Q: The target is the protein called Phosphopantetheine-binding.

Target sequence: MKTHNLDVMQVSQIEKDTEGHELEKFPSLEEVQDWILLYIANLLELETEEIDITVPFSTYGLDSSVAVGLTGDLADWLGLDLDPTLLYDYPTIESLVQYLSSELH

Starting minibinder: GVRLIYYEDNYYLFQVDEYYAEIYLIREEPERRTYRVRVYDVADGIGGSDGNAERFTFSMSKLPLTEEELIDLFANVAIFIARRFRRRRARQ

In silico complex, binder last:
């Protein structure tokens, strides 16, 4: 588990707890995109501003262990069942977030 | 860890700690393949039994992966599913 991932989860938990834990406060698509950006930035030791959401994960050198691991951590955070090979179908941050928007509504 | 025990056309057997994980093709379509994962305790022996196995199904686009790349991907899938299986059993 990545330390950076825990920080993103804490922010999401704070927002949800302020509403008495009704399901009205799901992570926004912007929060999901930021979570993924921070996850990748931490792995690559880059600033989030250095990461282009339209560039394939493979171009950044992310391998299968990262792709499957990121998907698993994302699924755990969002409470979704995601295929472990999801990043191979949606190989950019932009396309992944677009797919997730259809799953979260 | 994960160890590849054996594989053949569209069937892969891994050991992940105390579990075996089988990944095999169940459906092939023009643009996608669908695989089943069976996870069970190594104590049940290779093959296990239907009553003792947990199942997971996933699909992916056909990709021009080398054999080595596919084995590496599936090793990581095996780790993912086996750890999820362990967590679910710990809750019981």

All structures and changes in binding here are computed, not measured.

With the starting design as the template, does the binder's L73Y variant still hold onto the target as well as before?

A: No, L73Y is predicted to hold on less well. L73, on the binder's helix, rests against target S64, T85 and Y88. The variant has no reliably modelled pose, but tyrosine may be too bulky for that space.

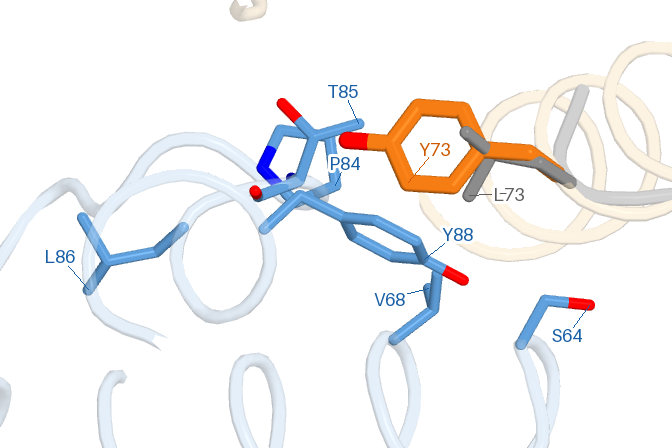
L73Y overlaid on the template's pose near target S64, T85 and Y88, with the old side chain gray, the new one orange and target residues blue. Here and below, any dashes link polar atoms that lie close in one sampled model; a bond that most other predictions lack is treated as absent in the text.

Q: Does S59H make the binder stick better?

A: No, S59H makes predicted binding worse. S59, on the binder's fifth strand, forms backbone hydrogen bonds to target D83 and T85. Histidine's placement is uncertain, though its ring might hinder that close approach.

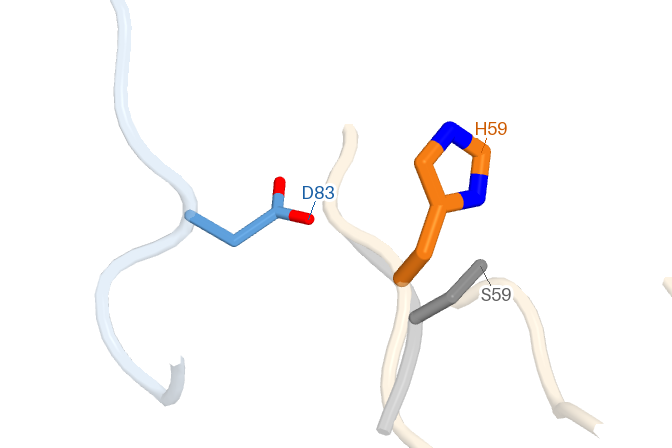
S59H beside target D83.

Q: Can S61T/L73D be regarded as beneficial?

A: No, S61T/L73D is computed to be highly detrimental. In the template, strand residue S61 hydrogen-bonds to target D89 through backbone and side chain, while L73 supplies nonpolar packing. Burying a charge in place of leucine could be costly, but the pose is unresolved and this trial cannot apportion the blame.

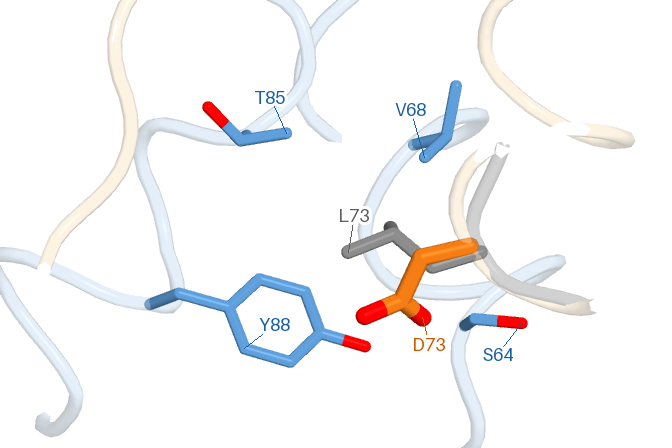
L73D overlaid on the template's pose, with target S64, V68, T85 and Y88.

Q: I'm tempted to drop F56W. Would that mean missing a better binder?

A: No, drop F56W; predicted binding declines sharply. F56, on the binder's fifth strand, lies against target P84. The larger tryptophan may not fit, although there is no dependable structure to show it.

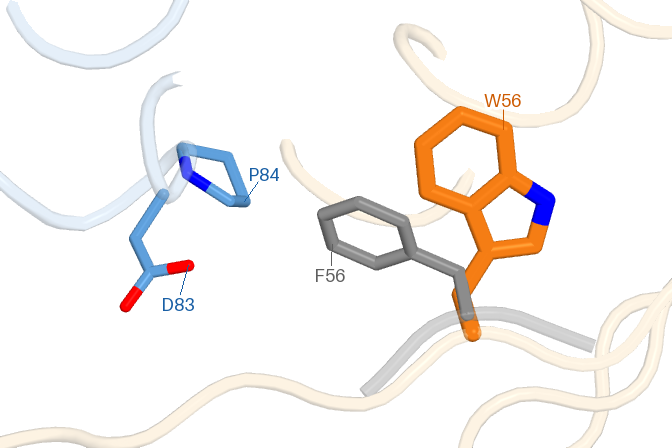
F56W overlaid on the template's pose, with target D83 and P84.

Q: Does S59T sacrifice binding strength?

A: Yes, S59T is expected to cost strength, and its contacts are uncertain. Threonine keeps the hydroxyl but branches next to the backbone, which could disturb the strand's hydrogen bonds to target D83 and T85.

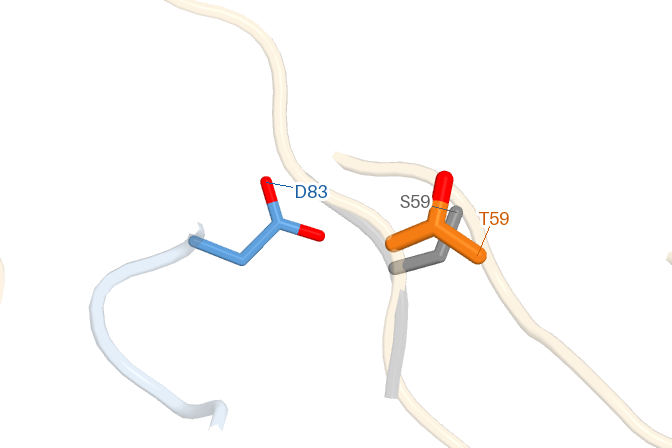
S59T beside target D83.

Q: Before I put F58N on the order sheet, does it hurt binding?

A: No, F58N is essentially neutral in the prediction. The binder's strand residue F58 touches target D83, P84 and T85; asparagine retains the P84 contact and hydrogen-bonds to T85. Binder R84 gains a hydrogen bond to the backbone of target L82, and binder R88 a salt bridge with target D81. Meanwhile, binder F56 leaves target P84, and binder S59 loses its backbone bond to target T85. These changes plausibly cancel, and the template keeps F58.

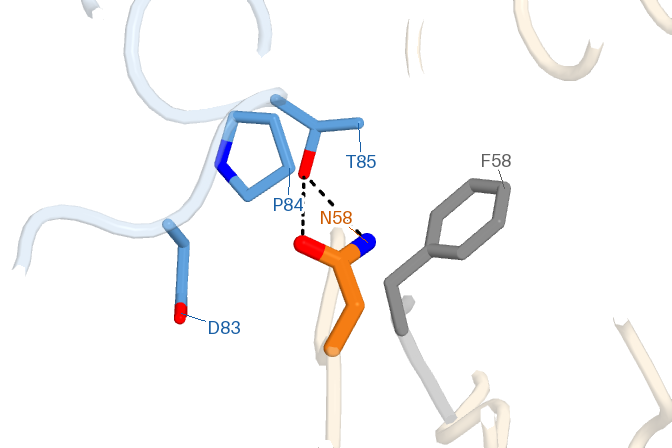
F58N with target D83, P84 and T85.

Q: Does the N76F variant hold on as well as the template?

A: No, N76F has a weaker modelled grip. N76, on the binder's helix, hydrogen-bonds to target S64 and sits against S65 and V68. Phenylalanine cannot be placed with confidence, but its side chain cannot make that bond, which may explain the loss.

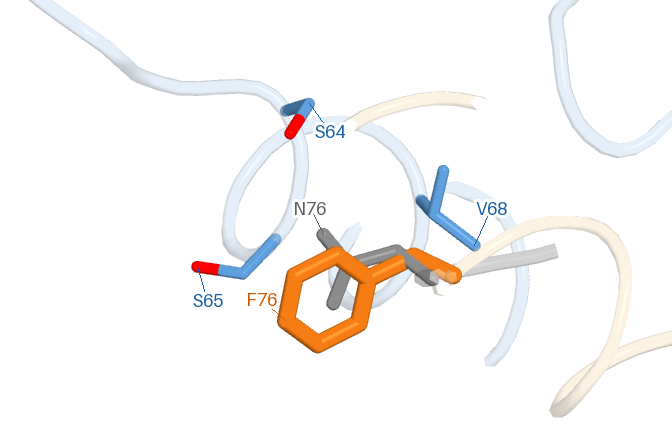
N76F with target S64, S65 and V68.

Q: What about N76T: does it improve sticking?

A: No, N76T makes predicted binding much worse, leaving no clear pose. Threonine is polar but shorter than asparagine, so reaching target S64 may require the right geometry as well as a hydrogen-bonding group.

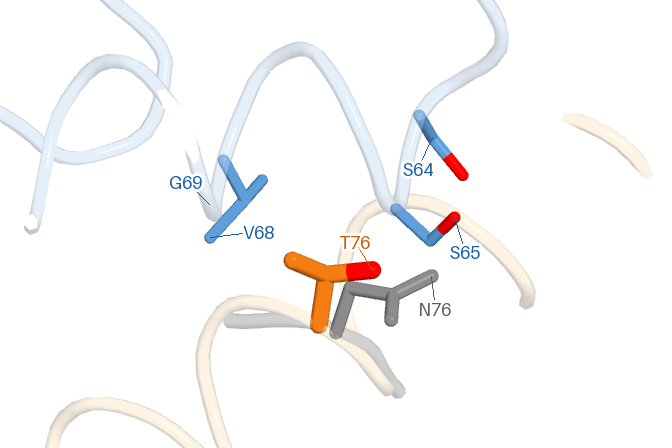
N76T overlaid on the template's pose, with target S64, S65, V68 and G69.

Q: Is S59Y beneficial for engaging the target?

A: No, S59Y is predicted to be strongly detrimental. Its contacts are unresolved, but histidine, threonine and tyrosine are all larger than serine, suggesting little room where the strand meets target D83 and T85.

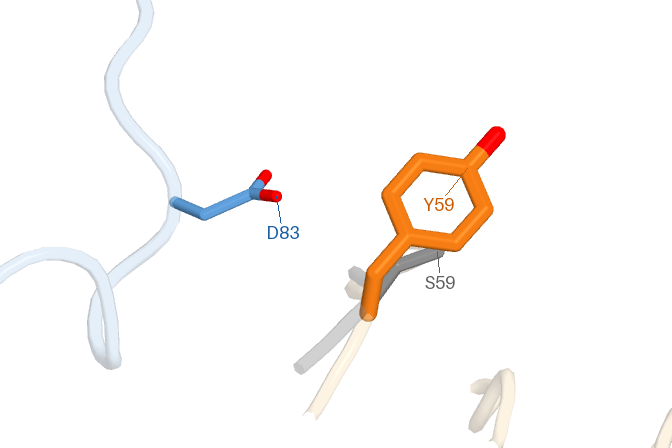
S59Y overlaid on the template's pose, beside target D83.

Q: Would leaving S61I/L65F off the panel mean missing a better binder?

A: Yes, keep S61I/L65F; it is expected to bind better. Isoleucine gives up serine's side-chain hydrogen bond to target D89 but preserves the backbone one. In a binder loop, L65 has no lasting target contact, whereas F65 meets target Y88. Aromatic packing may outweigh the losses, which include binder S59's backbone bond to target T85, but neither mutation is tested alone. This variant becomes the template.

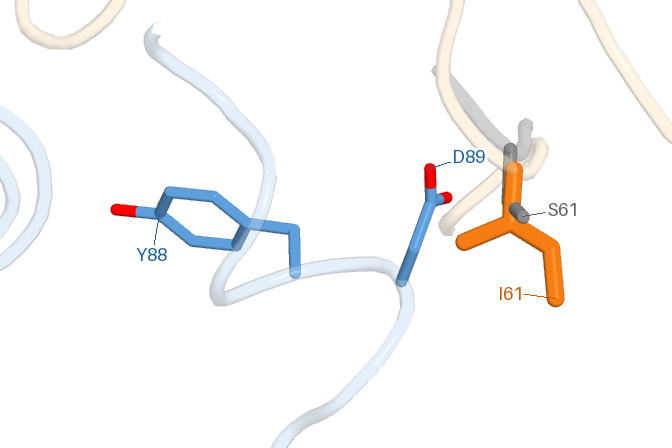
S61I with target Y88 and D89.

Q: On this new template, does S59T sacrifice strength?

A: Yes, S59T sacrifices a great deal of predicted strength. Binder S59 now only grazes target D83, T85 and D89, and the variant has no trustworthy pose. Such faint contacts do not explain so large a loss.

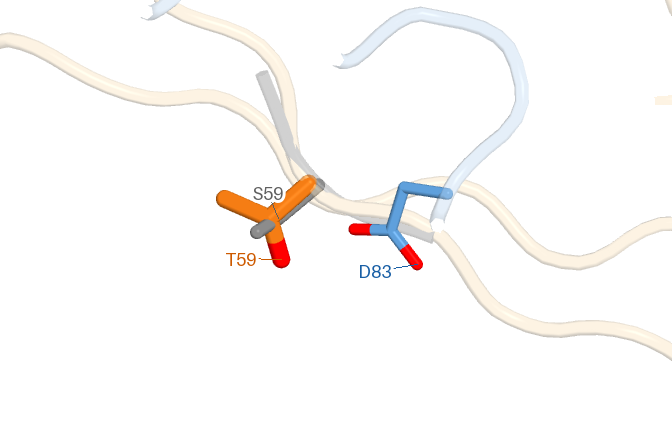
S59T overlaid on the template's pose, beside target D83.

Q: Before I order F58R, does it hurt binding?

A: Yes, computed binding suffers badly with F58R. Here binder F58 covers target D83 and T85. Arginine's position is unclear; since asparagine is tolerated on the earlier template, length or charge seems a likelier problem than losing the ring alone.

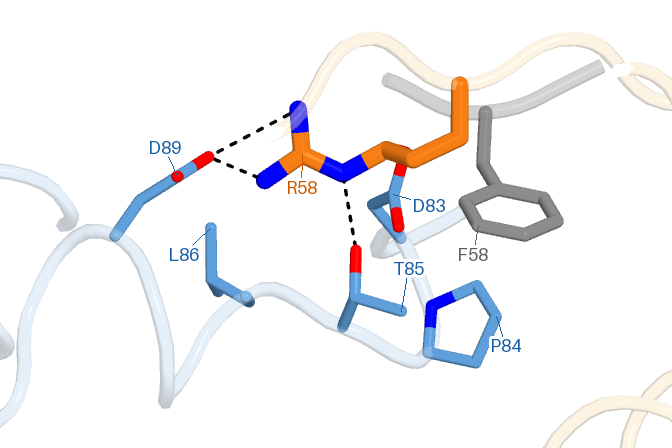
F58R with target D83, P84, T85, L86 and D89.

Q: Does the M60T variant keep its hold on the target?

A: No, M60T is modelled to hold on far less well. M60, on the binder's fifth strand, nestles against target T85 and Y88. Short, branched threonine probably cannot span both, though its pose is uncertain.

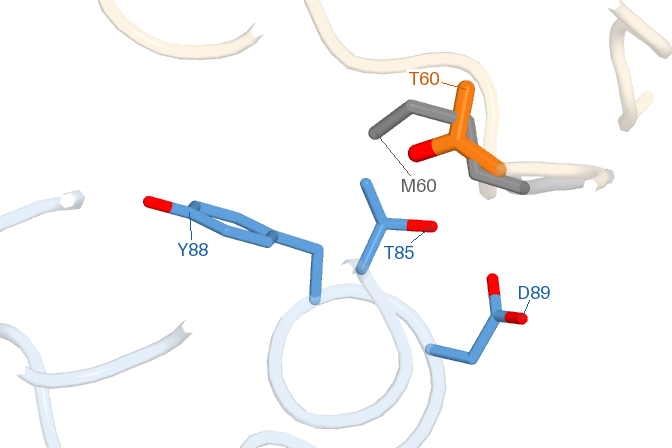
M60T overlaid on the template's pose, with target T85, Y88 and D89.

Q: Does R32K make the binder stick better?

A: No, R32K worsens predicted binding. R32, on the binder's fourth strand, forms a salt bridge with target D89, while lysine finds no stable partner. A new bridge from binder R87 to target D76 does not compensate. Arginine's reach and broad charged tip appear to matter here.

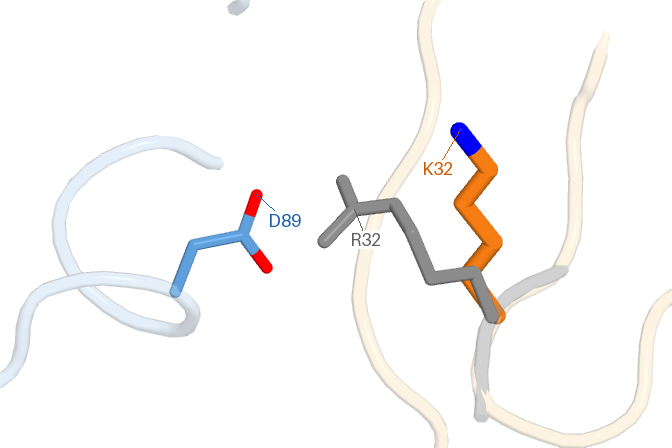
R32K with target D89.

Q: Can R84K be regarded as beneficial?

A: Yes, R84K is predicted to be highly beneficial. In this template, helix residue R84 merely brushes target D81, whereas lysine forms a salt bridge with it. Binder S59 regains its backbone bond to target T85, and binder R87 pairs with target D76. The shorter side chain may let the whole interface settle more favorably. K84 joins the template.

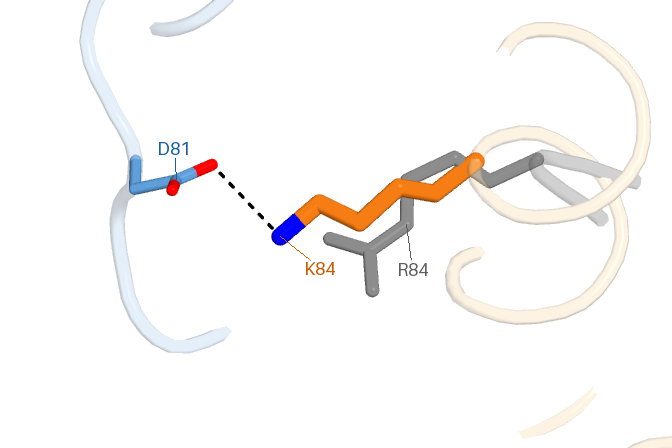
R84K with target D81.

Q: If I drop I81Y, do I miss a better binder?

A: Yes, keep I81Y; modelled binding improves. I81, on the binder's helix, makes no persistent target contact, but tyrosine reaches target P84. Aromatic rings often pack well against proline, which could account for the gain. Y81 is carried forward.

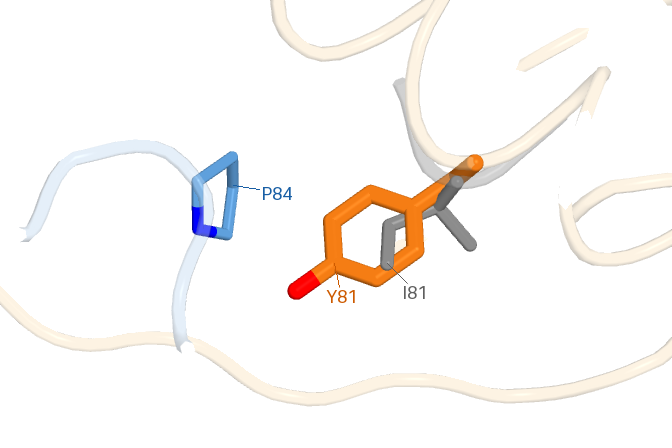
I81Y with target P84.

Q: Does R87N sacrifice binding strength?

A: No, R87N roughly preserves predicted strength. The binder's helix loses a salt bridge with target D76, asparagine makes no regular contact in its place, and binder I61 stops packing against target D89. Those contacts seem dispensable here, but with no gain the template keeps R87.

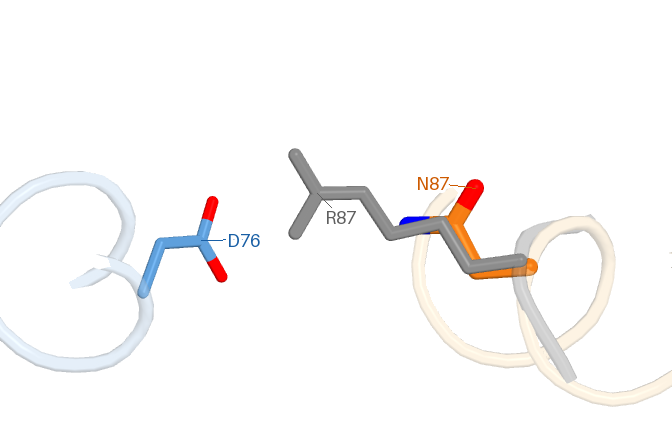
R87N with target D76.

Q: Which design is best overall?

A: The one carrying S61I/L65F/I81Y/R84K. It is predicted to bind far better than the start, with a confidently modelled interface.

Its sequence: GVRLIYYEDNYYLFQVDEYYAEIYLIREEPERRTYRVRVYDVADGIGGSDGNAERFTFSMIKLPFTEEELIDLFANVAIFYARKFRRRRARQ

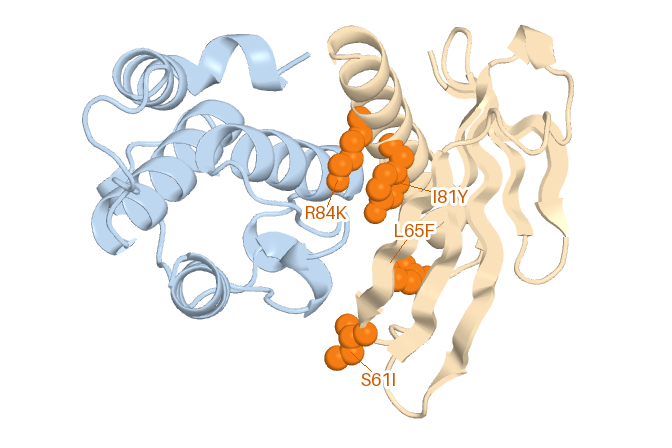
The final complex, with the target pale blue, the binder pale orange and the side chains that differ from the start as orange spheres.

Q: What does this target want from a binder?

A: The predictions favor a strand whose backbone bonds to target D83, T85 and D89, flanked by hydrophobic packing. On the binder, that means small serine at 59, with M60, L63, F65 and L73 around target Y88. Binder F58, V77, F80 and Y81 surround target P84, though position 58 tolerates asparagine in the starting design.

They also favor particular polar partners: binder N76 for target S64, binder R32 for target D89, and binder K84 for target D81. Arginine and lysine are not interchangeable at those last two sites, while the charge at binder 87 appears optional.

On the binder, the predictions argue against enlarging S59 or F56, placing arginine at 58 or threonine at 60, swapping L73 for tyrosine, and replacing N76 with phenylalanine or threonine.